# Designing a minibinder against a Labrenzia DUF995 protein

The target is a DUF995 domain-containing protein from Labrenzia sp. 011: MKNGILFSACVAISIAMFPQASSAASYKKLVSQGYKTSKLTRSRSGSMGWFVSGRDKKYFCKMRGGSVYIGGGKMGIYTSAGRLIPIDRDAYHSKQGVKKTDAPQLKDLKAGRPRPQDVGACSFAG

The starting design is a 65-residue minibinder: MIKLSDFKSFEELEKAVREKLESDKFTNESTREAAKQFLEYAKEEKEYKDDSELFIAGIIIIAAA

Backbone model:
Amino acid sequence: MKNGILFSACVAISIAMFPQASSAASYKKLVSQGYKTSKLTRSRSGSMGWFVSGRDKKYFCKMRGGSVYIGGGKMGIYTSAGRLIPIDRDAYHSKQGVKKTDAPQLKDLKAGRPRPQDVGACSFAG
Amino acid sequence: MIKLSDFKSFEELEKAVREKLESDKFTNESTREAAKQFLEYAKEEKEYKDDSELFIAGIIIIAAA
């Protein structure tokens, strides 16, 4: 008896999870392996992110856009295309906006010190 | 009360921000400037269909006004 159709169904399930897992080396794993993060830079395609380099391999890890702390009592939205919209802190924390914000410092992103949750997909770059 | 679900498309949100700006309904100058900047980026970002960060910025701006 042949059960080839059942094997195909299992493969389909795996495919559905692959994009979500971003099986590309996650930033957290790369750093744990000793990879070093560049300063924030713009890729050729215009996306903000970091080169994350090891001994023999280099990845480009996209910045996950979102809320940032700018300093001086200000917050903002920093898009993955590198655009910043400063927003007054009172406006940001209005009853309709956000109760509490877990956001990175912009200076840390620029200096190549993102938190793992601030980093999106990593792609092999050489 | 403005909610993320109140807008079905980026164009709908952009129109709402523009209308609020044109009617001078912002009482906070900082939020007014943010709305202007949002509209400038929205014009430039039309080629990026999945810019969810800019969409969220627009929601915050409207909710804060």

The site centers on target strand residues I77 to D88, including a loop at S80 and A81, and is flanked by G65, G66, K74, helical A91 and Y92, Q96 and V98. The binder meets it mainly with helices 2 and 3 and the loop between them.

All structures and binding outcomes here are computed, not measured. Each trial mutates the baseline, the best design so far, and is compared with it.

## Helix 2 and the following loop

What does F38N/E44L/D51H do? In helix 2, F38 rests on target I85 and E44 forms a salt bridge with target R83, while loop residue D51 grazes target T79.

Prediction: The variant scores below the baseline, and the model cannot place it reliably. Losing both a hydrophobic contact and a charge pair may explain this, though no mutation is tested alone.

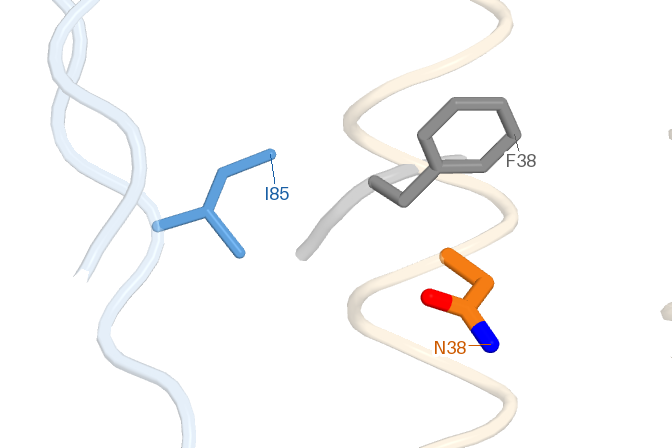
F38N, overlaid on the baseline pose near I85, with the old side chain gray, the new one orange and target residues blue. Here and below, any dashes link polar atoms that lie close in one sampled model; a bond that most other predictions lack is treated as absent in the text.

How does Q37L fare? Q37, in helix 2, only brushes target L84, I85 and P86.

Prediction: Predicted affinity rises sharply, and this becomes the baseline. L37 touches the same residues just as lightly, but leucine probably suits their nonpolar character better than an amide does. The binder's loop also shifts: D51 gains packing with target T79 and a hydrogen bond to the target S80 backbone, while E45 trades its salt bridge with target R83 for contact with A81.

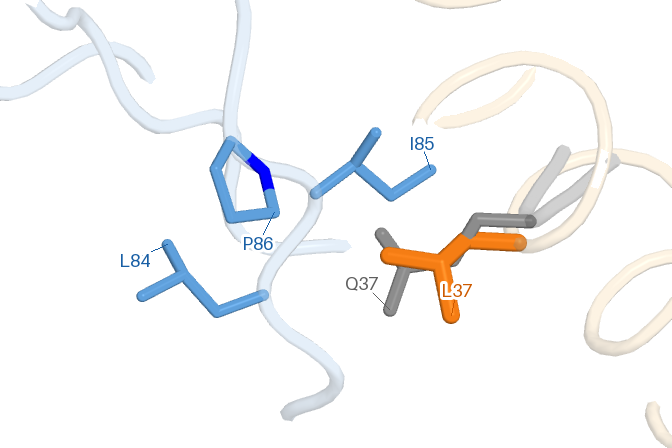
Q37L beside target L84, I85 and P86.

What about E45D? Loop residue E45 hydrogen-bonds to target T79 and lies against A81.

Prediction: The mutation is predicted to be deleterious. D45 makes no lasting contact, and binder D51 loses its hold on target S80. In this background, the shorter acid may unsettle the loop.

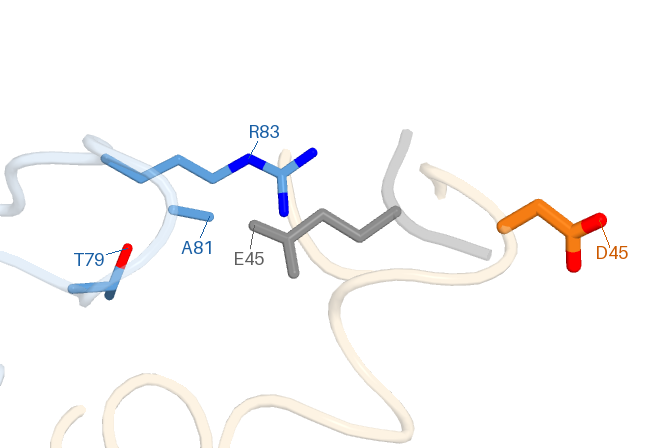
E45D with target T79, A81 and R83.

What happens with S30I? S30, in helix 2, skims target K74, P86 and D88.

Prediction: Predicted affinity increases, and S30I is carried forward. I30 settles against target K74, I87 and D88, probably covering surface that serine is too small to reach. Binder I61 also takes over from I60 against target I87.

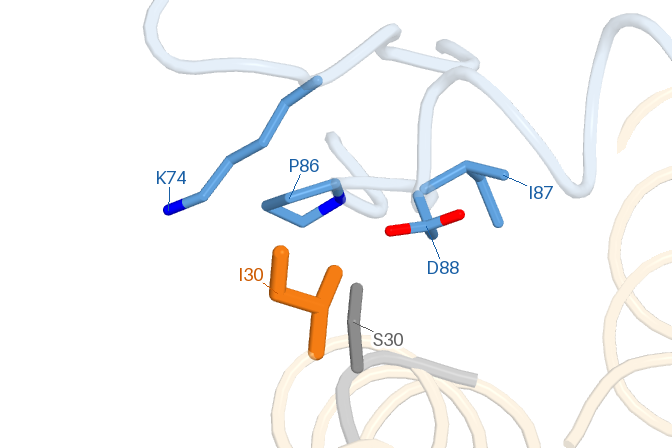
S30I with target K74, P86, I87 and D88.

## Helix 3 and its surroundings

How does L54N compare? L54, in helix 3, leans on target T79.

Prediction: The variant scores far below the baseline. N54 still meets T79, so the contacts alone do not explain the drop. An amide may be a poor substitute for leucine's nonpolar bulk here.

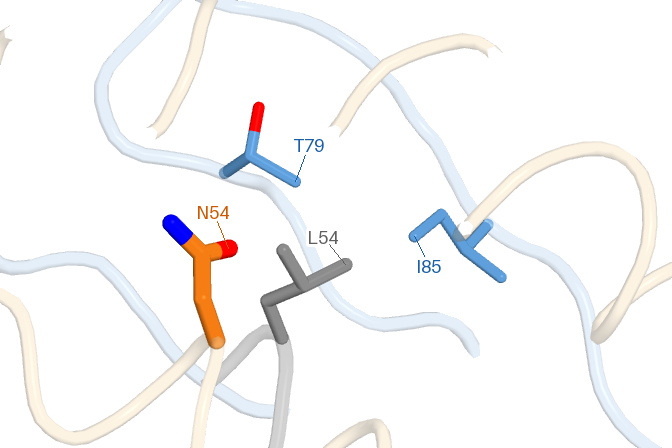
L54N near target T79 and I85.

What does A63L do? A63, late in helix 3, has only glancing contact with target K95.

Prediction: The mutation is predicted to be neutral and is not kept. L63 reaches K95 more fully, but covering a flexible lysine at the rim probably offers little.

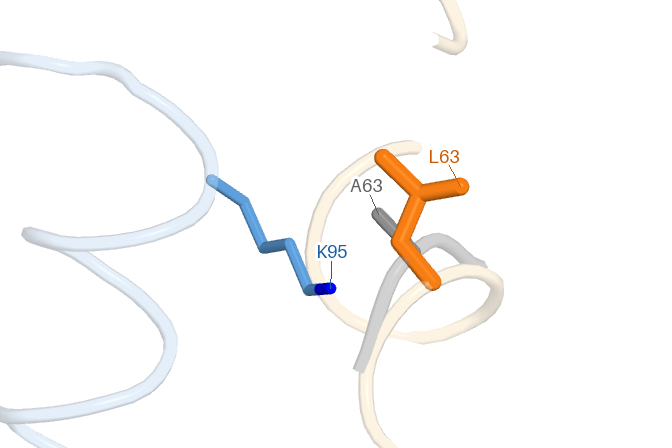
A63L beside target K95.

What about N28D/T31I/A57L? Loop residue N28 and T31 of helix 2 graze target D88, while A57 of helix 3 sits against target I77.

Prediction: Predicted affinity falls steeply, and no dependable pose emerges. Leucine may be too large for the space at I77, and D28 may repel target D88, but the effects cannot be separated.

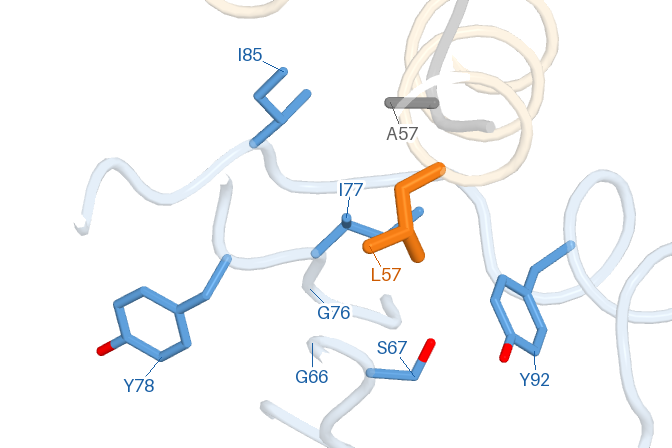
A57L, overlaid on the baseline pose, near target I77, Y78, I85 and Y92.

How does E53S fare? E53, in helix 3, lies against target G66.

Prediction: The variant is less likely to bind, by the model. S53 only skims target I77, Y78 and T79, and binder L37 loses its packing with target I85. Glutamate's reach or charge may help seat the helix.

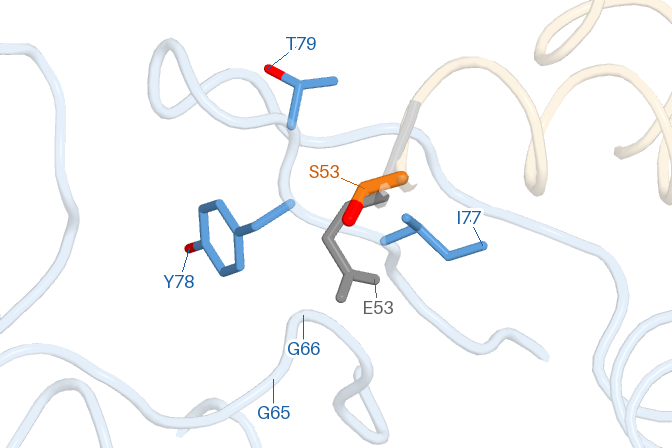
E53S with target G65, G66, I77, Y78 and T79.

## The binder's N-terminus and the helical face

What happens with I2T? I2, in the N-terminal loop, has no persistent contact with the target.

Prediction: The variant scores about level with the baseline and is set aside. T2 also stays clear of the target, which probably explains the indifference.

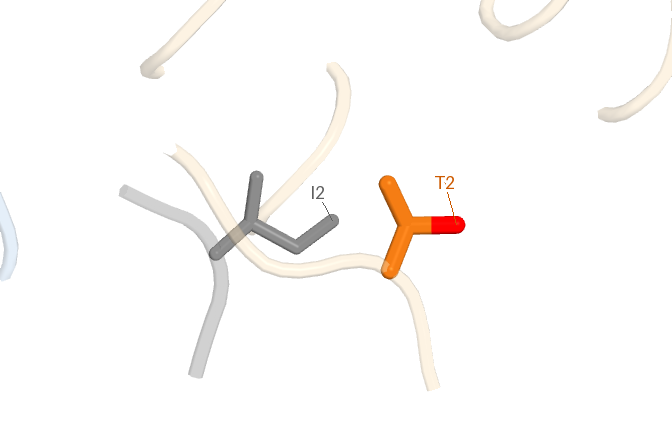
I2T, with the old binder overlaid on the new pose and no target residue close enough to draw.

What does K3Q/L37F/I56F do? N-terminal K3 makes no regular contact, L37 rests on target I85, and I56 of helix 3 meets target V98.

Prediction: Predicted affinity is essentially unchanged, and the baseline stays. Q3 brushes target K95, F37 covers I85 and P86, and F56 reaches I77, Y92 and Q96. Both rings seem to fit, although gains and losses could be cancelling.

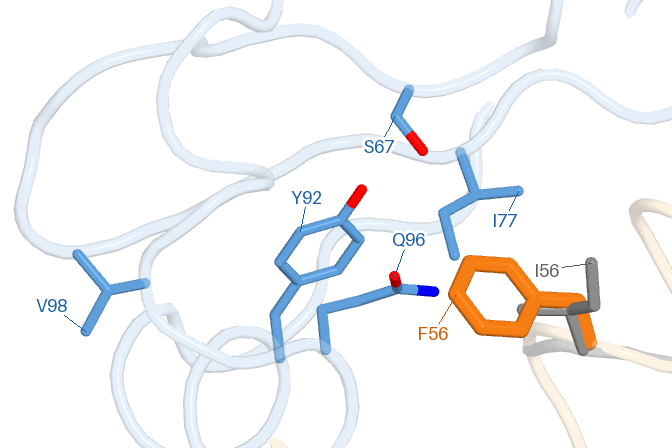
I56F among target S67, I77, Y92, Q96 and V98.

How does M1V/E53R/L54V compare? M1 touches target Q96, while E53 and L54 lie against target G66 and T79, respectively.

Prediction: The combination is predicted to be strongly deleterious. V1 loses Q96, R53 makes only faint contacts around target G65, G66 and I77 to S80, and V54 keeps T79. The charge reversal and the smaller side chain at 54 are both plausible causes.

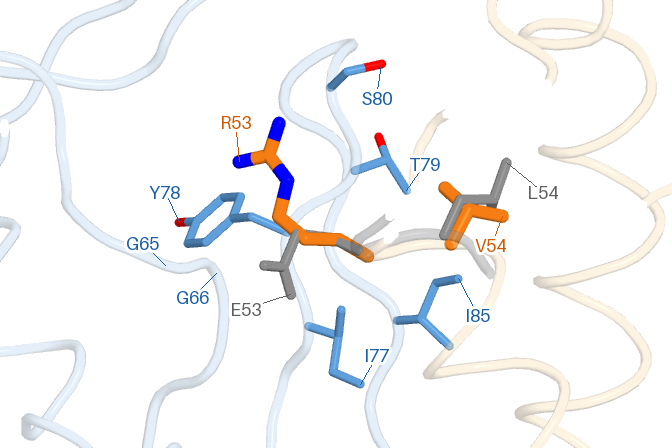
E53R and L54V near target G65, G66, T79 and I85.

## Across the target's strands

What about E45D/E53K/G58I? E45 contacts target T79 and A81, E53 meets target G66, and G58 of helix 3 has no stable target partner.

Prediction: The variant scores far lower, with no trustworthy placement. Earlier trials point to both 45 and 53, and isoleucine may crowd the space that glycine leaves, but the blame cannot be assigned.

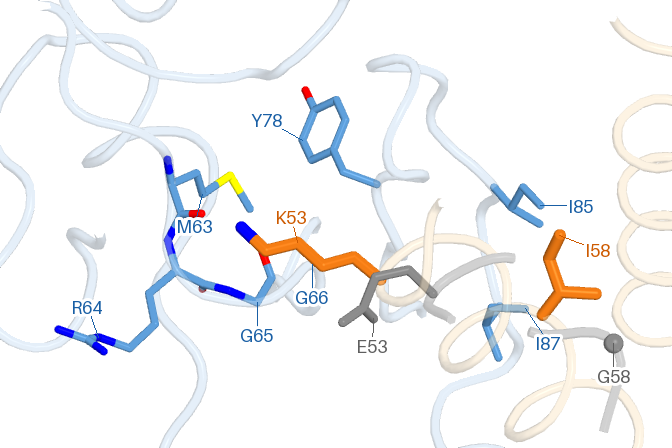
E53K and G58I, overlaid on the baseline pose, near target R64, G65, G66, I85 and I87.

What happens with E45Q/I59L/I61N? E45 meets target T79 and A81, while in helix 3, I59 grazes target K95 and I61 presses against I87.

Prediction: Predicted affinity decreases greatly, and the pose is uncertain. Putting a polar amide against target I87 is a likely cost, though the other mutations may contribute.

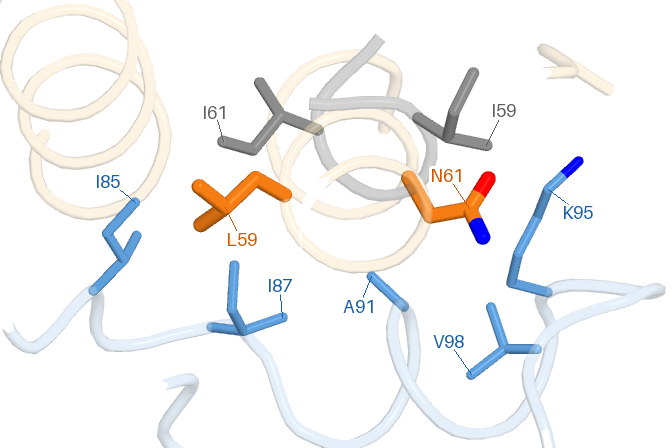
I61N and I59L, overlaid on the baseline pose, near target I87, A91 and K95.

How does M1Q/A34S/I56F fare? M1 touches target Q96, A34 of helix 2 skims target I85, P86 and I87, and I56 meets target V98.

Prediction: The variant is more likely to bind, by the model, and becomes the baseline. Q1 only grazes Q96, S34 hydrogen-bonds to the P86 backbone, and F56 spans I77, Y92 and V98. Binder I30 and L37 give up packing with target I87 and I85, respectively. The hydroxyl and the ring may both help, but neither is isolated, and I56F also appears in an earlier, neutral combination.

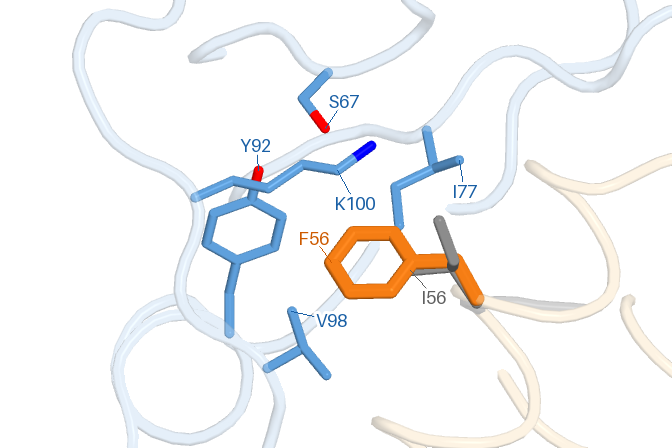
I56F with target S67, I77, Y92, V98 and K100.

## Around the target's T79 and S80

What does E53H do? In this baseline, E53 rests against target T79.

Prediction: The variant scores far below the baseline and cannot be placed with confidence. Serine, arginine, lysine and histidine at 53 all appear in poorer designs, which suggests that the negative charge or shape of glutamate matters. No salt bridge is seen to confirm a role for charge.

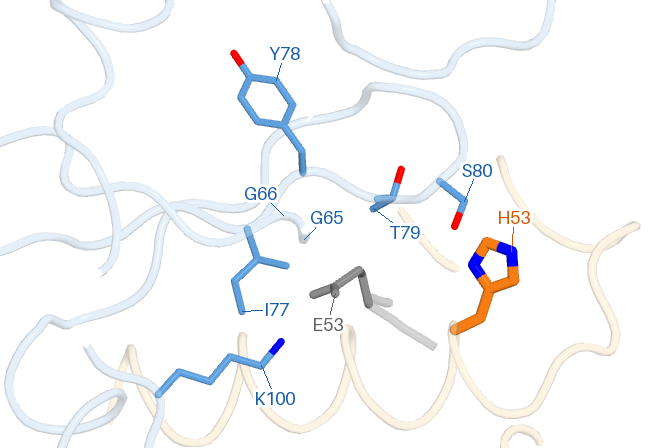
E53H, overlaid on the baseline pose, near target G65, G66, T79 and K100.

What about S34V/D51S/I61L? S34 hydrogen-bonds to the target P86 backbone, D51 touches target T79 and hydrogen-bonds to S80, and I61 meets target I87.

Prediction: Predicted affinity falls a long way, and the model finds no convincing pose. Valine cannot supply the side-chain hydrogen bond, serine may not replace aspartate at S80, and leucine changes the shape facing I87. Any of these could be responsible.

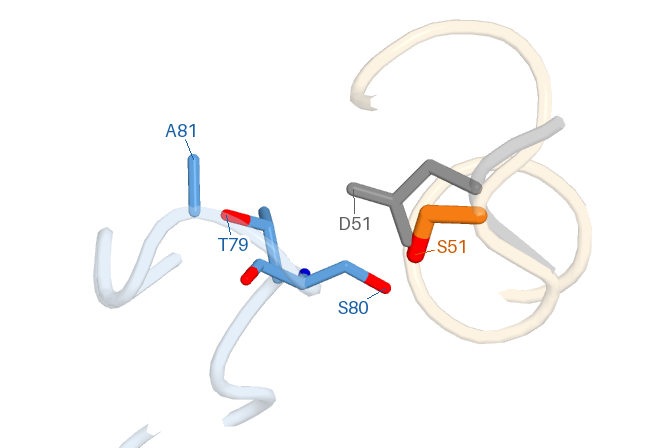
D51S, overlaid on the baseline pose, beside target T79, S80 and A81.

How does E45D compare on this baseline? E45 now lies against target A81, without its hydrogen bond to T79.

Prediction: Here the mutation is predicted to be neutral, and it is not kept. D45 forms a salt bridge with target R83, and binder D51 retains target S80. This may be why the earlier penalty disappears: a mutation's effect depends on its background.

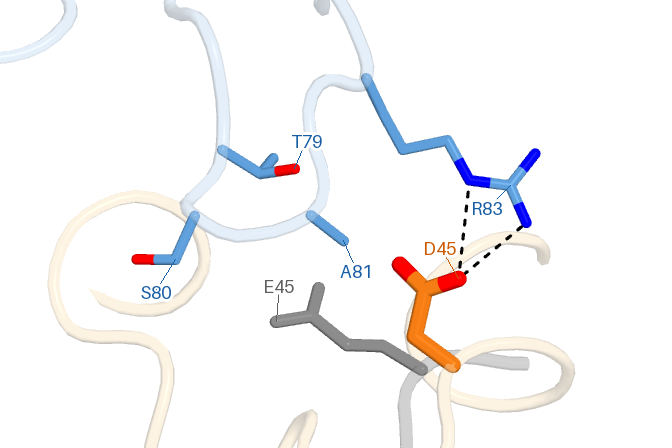
E45D with target T79, S80, A81 and R83.

## What the target wants

The best design carries M1Q/S30I/A34S/Q37L/I56F and scores far above the start, with a confidently modeled interface: QIKLSDFKSFEELEKAVREKLESDKFTNEITRESAKLFLEYAKEEKEYKDDSELFFAGIIIIAAA

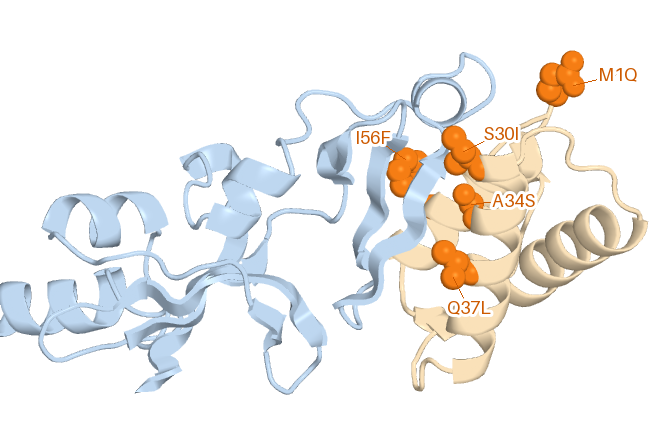
The whole final complex, with the target pale blue, the binder pale orange and side chains that differ from the start as orange spheres.

The predictions favor nonpolar side chains along the target's strands. The clearest single gains come from binder L37 beside target P86 and binder I30 against target K74 and D88. Binder Y41 covers target R83 and I85. In helix 3, L54 meets target T79, small A57 meets I77, F56 spans I77, Y92 and V98, I60 covers A91 and Y92, and I61 meets I87.

The favored design also has specific polar contacts: binder S34 to the target P86 backbone, binder E44 to target R83, and binder D51 to target S80. Glutamate is preferred at 53 and is the safer choice at 45.

The predictions argue against replacing E53 or putting asparagine at 54. Less certainly, since these mutations come only in combinations, they disfavor bulk at 57 or 58 and polar residues at 38 or 61. The mutations tried at 2 and 63 bring no predicted gain.